Study Guide: What Makes a Nanobody Fit This Helix-Turn-Helix Protein

The target is an HTH cro/C1-type domain-containing protein from Cyanobacteriota; the chain shown may be one domain of it.

Target sequence: MTLTFDQTKYSQLLMETLPQVIDSEREYERLLAVVEQLHFKSDRTPEEKKLYQLLVTLVELYETEHYPMPEAAPHEILQHIMASSGTRQADLIGILGSSGVVSEVVNGKRAISKSQAKVLADRFKVSPDLFL

The binder is a nanobody, a single antibody domain that reaches its target mainly through three loops, CDR1 to CDR3. Residues are numbered sequentially along each chain, not by an antibody scheme.

Starting binder sequence: QVQLQESGGGLVQAGGSLRLSCAASGSLFFRGDMGWYRQAPGKQRELLASINVDGRTYYADSVKDRFTISRDNAKNTVYLQINSLKPEDTAVYYCNSYRINSSGGALFYWGQGTQVTVSS

This is the structural model for those sequences.
Amino acid sequence: MTLTFDQTKYSQLLMETLPQVIDSEREYERLLAVVEQLHFKSDRTPEEKKLYQLLVTLVELYETEHYPMPEAAPHEILQHIMASSGTRQADLIGILGSSGVVSEVVNGKRAISKSQAKVLADRFKVSPDLFL
Amino acid sequence: QVQLQESGGGLVQAGGSLRLSCAASGSLFFRGDMGWYRQAPGKQRELLASINVDGRTYYADSVKDRFTISRDNAKNTVYLQINSLKPEDTAVYYCNSYRINSSGGALFYWGQGTQVTVSS
Repeated sequence: MTLTFDQTKYSQLLMETLPQVIDSEREYERLLAVVEQLHFKSDRTPEEKKLYQLLVTLVELYETEHYPMPEAAPHEILQHIMASSGTRQADLIGILGSSGVVSEVVNGKRAISKSQAKVLADRFKVSPDLFL
Repeated sequence: QVQLQESGGGLVQAGGSLRLSCAASGSLFFRGDMGWYRQAPGKQRELLASINVDGRTYYADSVKDRFTISRDNAKNTVYLQINSLKPEDTAVYYCNSYRINSSGGALFYWGQGTQVTVSS
């Protein structure tokens, strides 16, 4: 069975959802509920995947403006990325330096260098600015 | 509204147990990893455990045999069960929410913290 994008189906999803730039908490909550429904759906169609991407973008735009990110230290961000990806300190030896350097960097006892930040960003597919 | 609210801290004897709760509102619970940190006076914050939306868990080596993280999607709540407590576990315990957005930026929120004090 070939899953191809059907523009008529997508148009119908747009008409049912009425996505727009979010300018109120009520609209935020409405579109967030649709994102939640799509997120947990196990068999999303190509059209639903496209709608999900659009809605996440709109929701994130509102969240960035109205729920600003609290400051986190670069090593805390690294710790979370390692936890989320299943990366151990041992996996970073040779990439960031010796086992001692890795331990100090991960625990915030040594600052992450610009070269280390670029290597981490490439490995985890994130912005190097997270580590600086 | 994006909010994290910790509860369940308190005073406990060494060897005892507590269950910490973190009620999460809005998009934080289903879109991101939830985690627990602690910070003792004069120390850096320490990541203890995290759980992603699919239920996959991480534990720091210092606590992995004593602490258990879990989530209850029906209540939008994440728990940290902390067993066999030692005086060195005394700290403020923070819940957090974390995800990387599509631009590679971090979305990172902290709760207010709950005090855990372990007496000998």

Every structure and every outcome below comes from computation; nothing here has been measured in a laboratory.

In its modelled pose, the starting design lies across several target helices and the loops beside them. In CDR1, the binder's Phe30 sits among the target's Leu32, Val35, Glu36, His39 and Phe40, while Arg31 forms salt bridges with Glu60 and Glu63. CDR3 supplies a third patch: Arg99 meets the same two glutamates, Tyr98 and Phe108 lie against His80, Ile100 touches Val126, Ala106 touches Leu130, and Tyr109 covers Tyr67. This design is the first reference. Each candidate is compared with the current reference and replaces it only if predicted to be better.

1. Is this binder improved by glycine 105 to tyrosine together with tyrosine 109 to phenylalanine, both in CDR3? Prediction: it appears not; nothing much changes, and the reference stays. Residue 105 has only a faint contact with the target's Leu130 before and after. Phe109 still packs against Tyr67 but loses Tyr109's hydrogen bond to that residue's backbone and its contact with Met69. Keeping the aromatic ring may be what limits the cost.

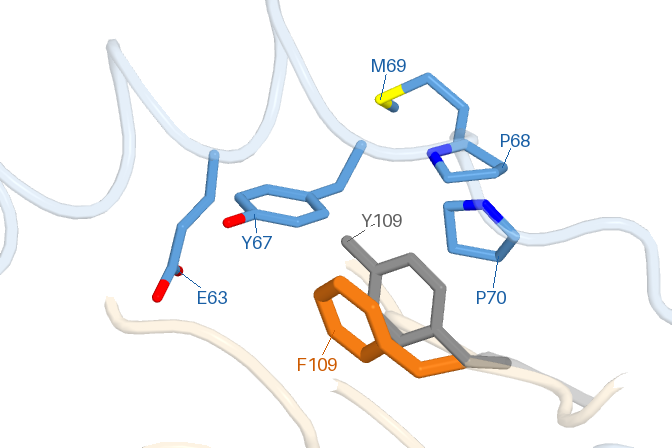
Close-up of tyrosine 109 to phenylalanine, old side chain gray and new one orange, with the target's Glu63, Tyr67, Pro68, Met69 and Pro70 in blue. These views use one predicted model apiece and draw its polar contacts as dashes; the text follows the consensus of the predictions, so the two can differ.

2. Is arginine 31 to leucine, in CDR1, harmful or helpful to the complex with the target? Prediction: neither; it is roughly neutral, so the reference stays. Arg31 loses its salt bridges with Glu60 and Glu63, and Leu31 instead packs on the target's His39 and Val56. New nonpolar contacts may offset the lost charge pairing, with the binder's Arg99 still available to the glutamates.

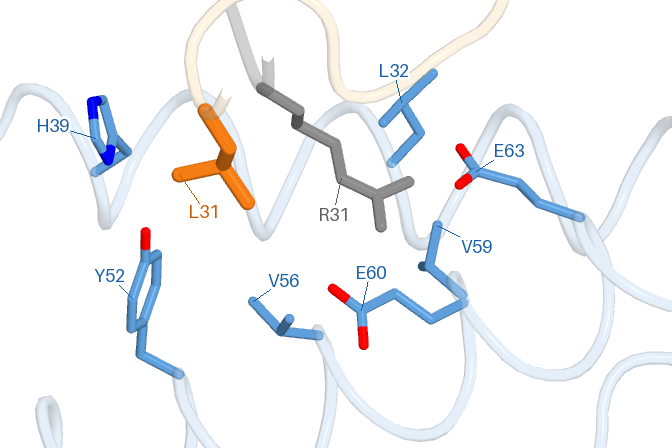
Close-up of arginine 31 to leucine, with the target's Leu32, His39, Tyr52, Val56, Val59, Glu60 and Glu63.

3. If you can, please tell me: with phenylalanine 30 to glutamine and glycine 104 to phenylalanine, does the binder become less sticky toward the target? Prediction: yes, less sticky, and the reference stays. Phe30 fills a largely greasy patch in the reference, and Gly104 shares a backbone hydrogen bond with Ser127. The candidate's own pose is too uncertain to read. Polar glutamine probably suits the patch poorly, but the two mutations cannot be separated.

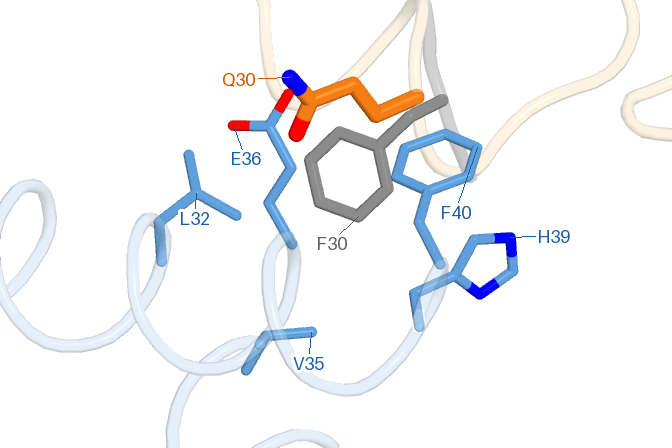
Close-up of phenylalanine 30 to glutamine, the variant laid onto the earlier design's pose, with the target's Leu32, Val35, Glu36, His39 and Phe40.

4. Is this binder improved by phenylalanine 30 to asparagine plus tyrosine 58 to methionine in CDR2? Prediction: it appears not; binding worsens, and the reference stays. In the reference, Phe30 covers the Leu32 to Phe40 patch and Tyr58 packs on the target's Ala83. No reliable pose shows what replaces them. Asparagine is small and polar, a likely handicap beside Leu32 and Phe40, though methionine 58 may share the blame.

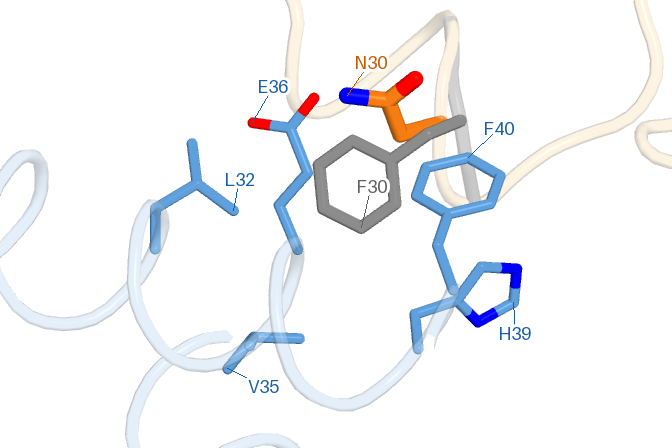
Close-up of phenylalanine 30 to asparagine, the variant laid onto the earlier design's pose, with the target's Leu32, Val35, Glu36, His39 and Phe40.

5. Is tyrosine 58 to tryptophan, in CDR2, harmful or helpful to the complex? Prediction: neither; it is about neutral, and the reference stays. Both side chains pack on the target's Ala83. This swaps one large aromatic for another, which may be why little changes.

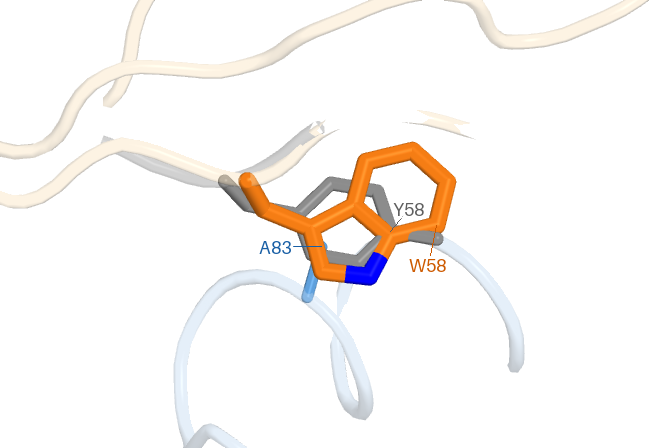
Close-up of tyrosine 58 to tryptophan, with the target's Ala83.

6. If you can, please tell me: with serine 50 to aspartate, in CDR2, does the binder become less sticky toward the target? Prediction: no, about equally sticky, and the reference stays. Ser50 only grazes Ala83, whereas Asp50 packs on it. Elsewhere, the binder's Ser27 loses contacts with Tyr28 and Leu32. The added charge finds no partner among the listed contacts, which may explain the lack of gain.

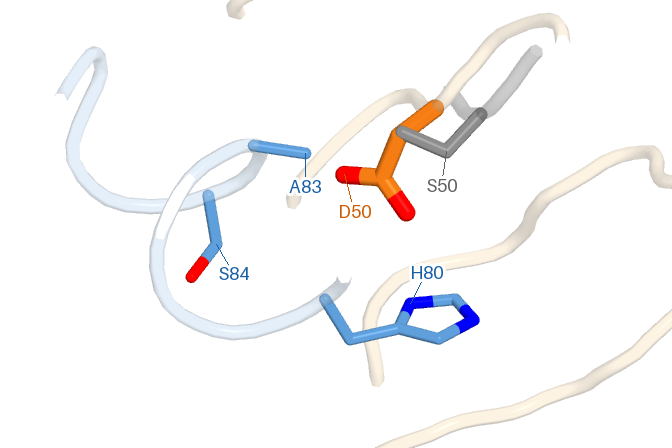
Close-up of serine 50 to aspartate, with the target's His80, Ala83 and Ser84.

7. Is this binder improved by arginine 31 to aspartate and phenylalanine 108 to lysine? Prediction: it appears not; binding worsens greatly, and the reference stays. Arg31 pairs with Glu60 and Glu63, while Phe108, in CDR3, packs on Ala72 and His80. The candidate has no dependable pose. Aspartate would bring negative charge toward two glutamates, a likely source of repulsion, but lysine 108 could contribute equally.

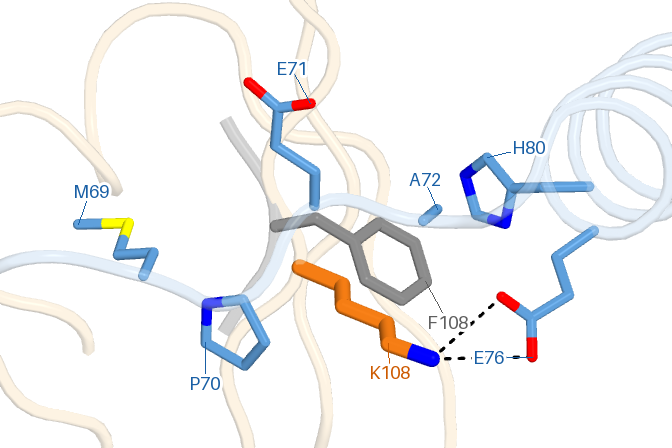
Close-up of phenylalanine 108 to lysine, with the target's Met69, Pro70, Glu71, Ala72, Glu76 and His80.

8. Is the CDR3 pair tyrosine 98 to leucine and alanine 106 to valine harmful or helpful? Prediction: helpful; the candidate is better and becomes the new reference. Leu98 keeps Tyr98's contacts with His80 and Ile81. Val106 keeps Ala106's contact with Leu130 and adds Val126. The larger nonpolar side chain at 106 may help, but the pair is untested separately.

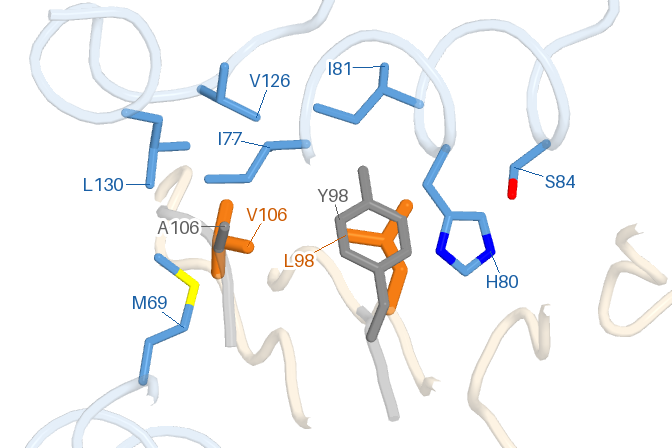
Close-up of tyrosine 98 to leucine and alanine 106 to valine, with the target's Met69, Ile77, His80, Ile81, Ser84, Val126 and Leu130.

9. If you can, please tell me: with phenylalanine 30 to serine and phenylalanine 108 to glycine, does the binder become less sticky? Prediction: yes, less sticky, and the reference stays. Ser30 keeps His39 and Phe40 but loses Val35 and Glu36. Gly108 gives up Phe108's packing on Met69, Ala72, Ile77 and His80 for faint contacts nearby. Losing two large nonpolar side chains together probably costs binding.

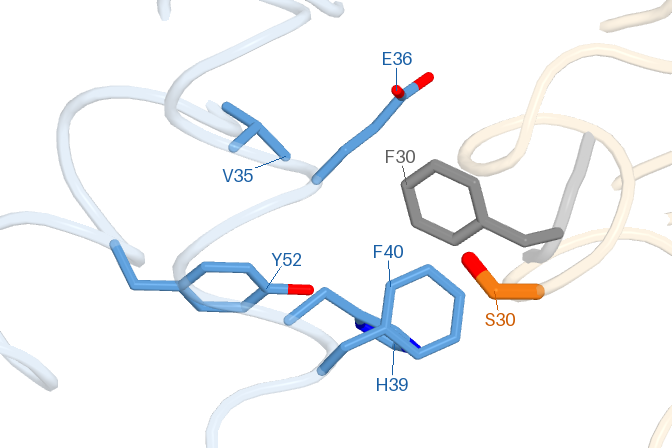
Close-up of phenylalanine 30 to serine, with the target's Val35, Glu36, His39, Phe40 and Tyr52.

10. Is this binder improved by phenylalanine 30 to leucine and phenylalanine 108 to tyrosine? Prediction: it appears not; binding worsens, and the reference stays. Leu30 loses Val35 but gains a backbone hydrogen bond to His39. Tyr108 keeps all of Phe108's packing and adds a hydrogen bond to Glu76's backbone. These contacts do not clearly explain the decline.

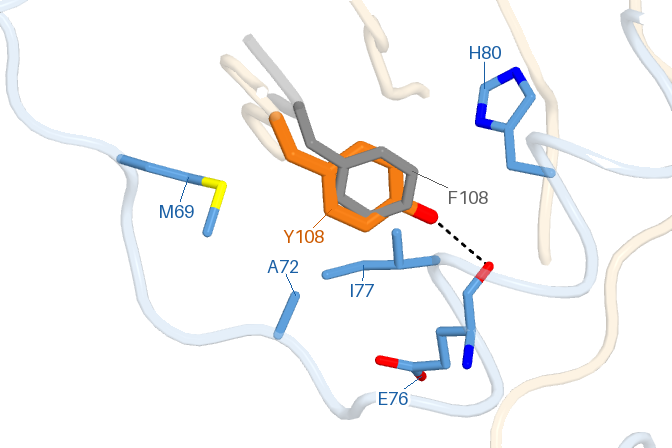
Close-up of phenylalanine 108 to tyrosine, with the target's Met69, Ala72, Glu76, Ile77 and His80.

11. Is methionine 34 to isoleucine, in CDR1, combined with phenylalanine 108 to isoleucine harmful or helpful? Prediction: neither; it is roughly neutral, and the reference stays. The whole pose shifts. Residue 34 loses a faint touch on His80; Ile108 keeps Ala72, adds Glu76 and bonds backbone to backbone with Pro70, but leaves Met69, Ile77 and His80. Isoleucine remains nonpolar, which may soften the change.

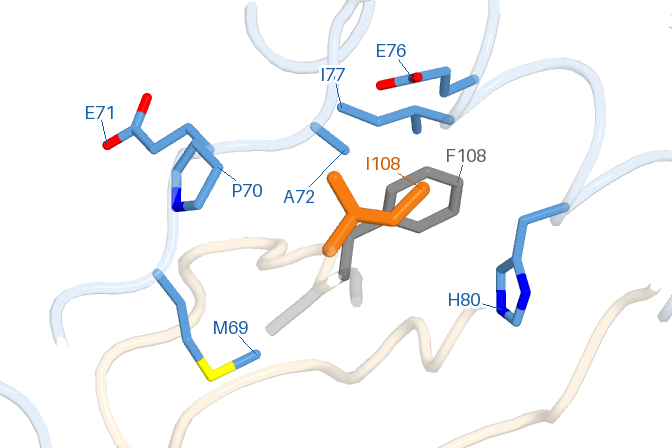
Close-up of phenylalanine 108 to isoleucine, with the target's Met69, Pro70, Glu71, Ala72, Glu76, Ile77 and His80.

12. If you can, please tell me: with tyrosine 58 to aspartate and isoleucine 100 to threonine, does the binder become less sticky? Prediction: yes, far less sticky, and the reference stays. Tyr58 packs on Ala83, and Ile100, in CDR3, packs on Ile81 and Val126. No trustworthy pose shows the replacements. Both are more polar than nonpolar neighbors would favor, a plausible but shared cause.

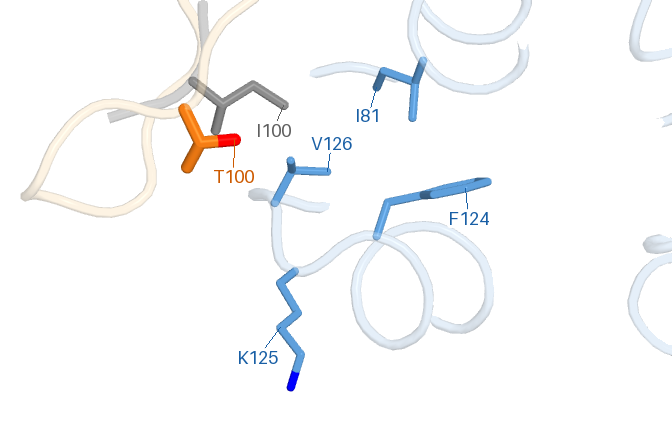
Close-up of isoleucine 100 to threonine, with the target's Ile81, Phe124, Lys125 and Val126.

13. Is this binder improved by tyrosine 58 to tryptophan and arginine 99 to leucine? Prediction: it appears so; the candidate is better and becomes the new reference. Trp58 still packs on Ala83. Leu99 gives up Arg99's salt bridges with Glu60 and Glu63, barely meeting Glu63. The contacts do not explain the gain. Tryptophan 58 alone was neutral in an earlier reference, which hints at leucine 99 without proving it.

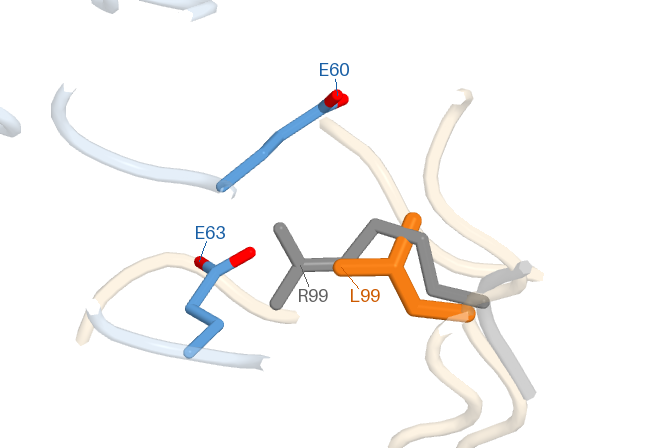
Close-up of arginine 99 to leucine, with the target's Glu60 and Glu63.

14. Is asparagine 52 to threonine, in CDR2, with glycine 105 to tyrosine harmful or helpful? Prediction: helpful; the candidate is better and becomes the new reference. Asn52 has no steady contact, while Thr52 packs on Ser84. Gly105 only brushes Thr64; Tyr105 packs on Glu63, Thr64 and Tyr67 and hydrogen-bonds to Tyr67's backbone. A large side chain where glycine has none likely adds contact, though the credit remains shared.

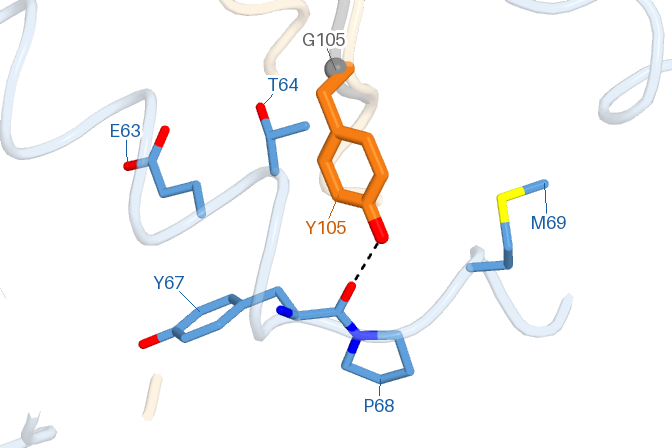
Close-up of glycine 105 to tyrosine, with the target's Glu63, Thr64, Tyr67, Pro68 and Met69.

15. If you can, please tell me: with phenylalanine 30 to glycine and valine 106 to alanine, does the binder become less sticky? Prediction: yes, far less sticky, and the reference stays. Gly30 loses all of Phe30's packing on Leu32, Glu36, His39 and Phe40, keeping just a backbone hydrogen bond to His39. Ala106 retains Leu130 but loses Pro70 and Val126. Both mutations remove nonpolar bulk, probably the shared problem.

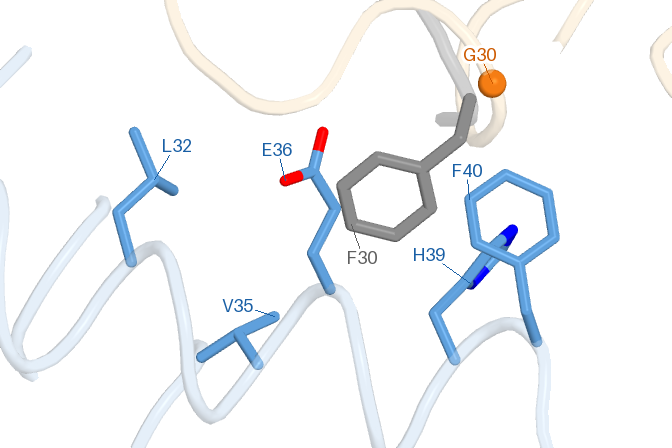
Close-up of phenylalanine 30 to glycine, with the target's Leu32, Val35, Glu36, His39 and Phe40.

16. Is this binder improved by tyrosine 105 to phenylalanine? Prediction: it appears so; this single mutation is better and gives the new reference. Phe105 keeps the packing on Glu63, Thr64 and Tyr67 but drops the hydrogen bond to Tyr67's backbone. The less polar ring may suit this spot better, so the lost bond seems dispensable.

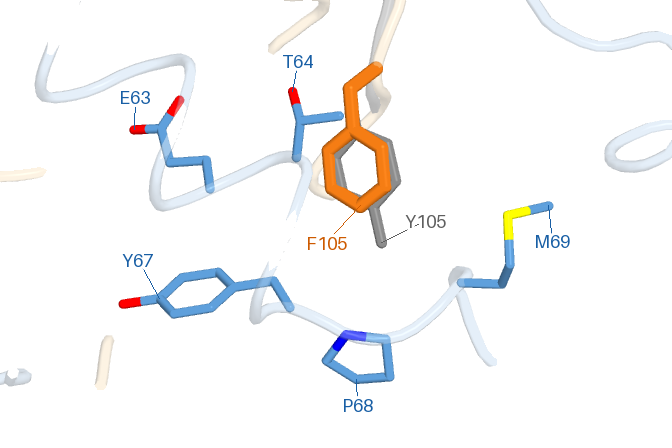
Close-up of tyrosine 105 to phenylalanine, with the target's Glu63, Thr64, Tyr67, Pro68 and Met69.

17. Is asparagine 96 to tyrosine with tyrosine 109 to valine, both in CDR3, harmful or helpful? Prediction: harmful, and severely so; the reference stays. Asn96 hydrogen-bonds to His80, whereas Tyr96 only packs on it. Tyr109 packs on Tyr67, but Val109 makes no steady contact. Losing an aromatic side chain beside Tyr67 may matter, though neither mutation is isolated.

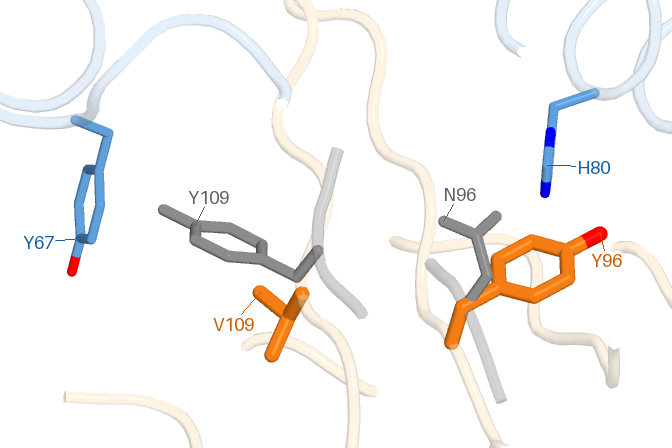
Close-up of asparagine 96 to tyrosine and tyrosine 109 to valine, with the target's Tyr67 and His80.

The best design overall is the reference from candidate 16, predicted to be far better than the start. It carries threonine 52, tryptophan 58, leucine 98, leucine 99, phenylalanine 105 and valine 106.

Final binder sequence: QVQLQESGGGLVQAGGSLRLSCAASGSLFFRGDMGWYRQAPGKQRELLASITVDGRTWYADSVKDRFTISRDNAKNTVYLQINSLKPEDTAVYYCNSLLINSSGFVLFYWGQGTQVTVSS

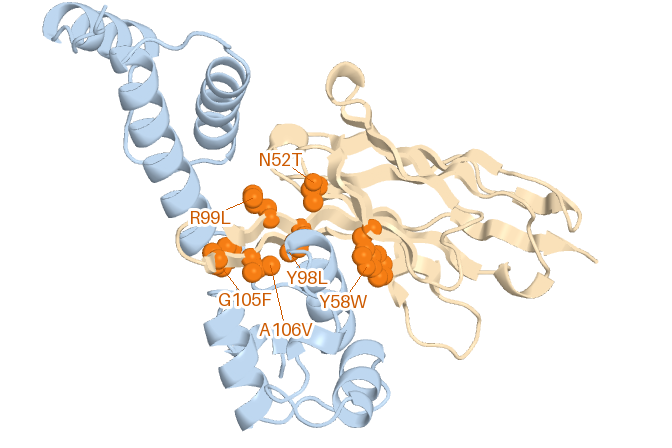
The whole final complex, target pale blue and binder pale orange, with side chains that differ from the start shown as orange spheres.

What does this target want from a binder? The predictions favor phenylalanine at binder position 30, against the target's Leu32, Val35, Glu36, His39 and Phe40. Glutamine, asparagine, serine, leucine and glycine all appear in weaker candidates, though always beside a second mutation.

Along CDR3, they favor nonpolar side chains: leucine 98 near His80 and Ile81, isoleucine 100 near Ile81 and Val126, and valine 106 near Pro70, Val126 and Leu130. Position 105 gives the cleanest lesson: phenylalanine beats tyrosine beside Glu63, Thr64 and Tyr67. At 108, phenylalanine remains the safest choice; isoleucine is tolerated in one pair, while lysine, glycine and tyrosine occur in losing pairs. An aromatic at 109 looks sensible against Tyr67.

Around Glu60 and Glu63, one arginine may be enough: replacing Arg31 is neutral while Arg99 remains, and the final design keeps Arg31 without Arg99. No candidate removes both. At 58, tyrosine and tryptophan both suit Ala83.

The things to avoid, with the doubt that paired mutations leave, are small or polar replacements at 30, acidic ones at 31 or 58, and loss of nonpolar bulk along CDR3. A hydrogen bond gained or lost is a poor guide by itself.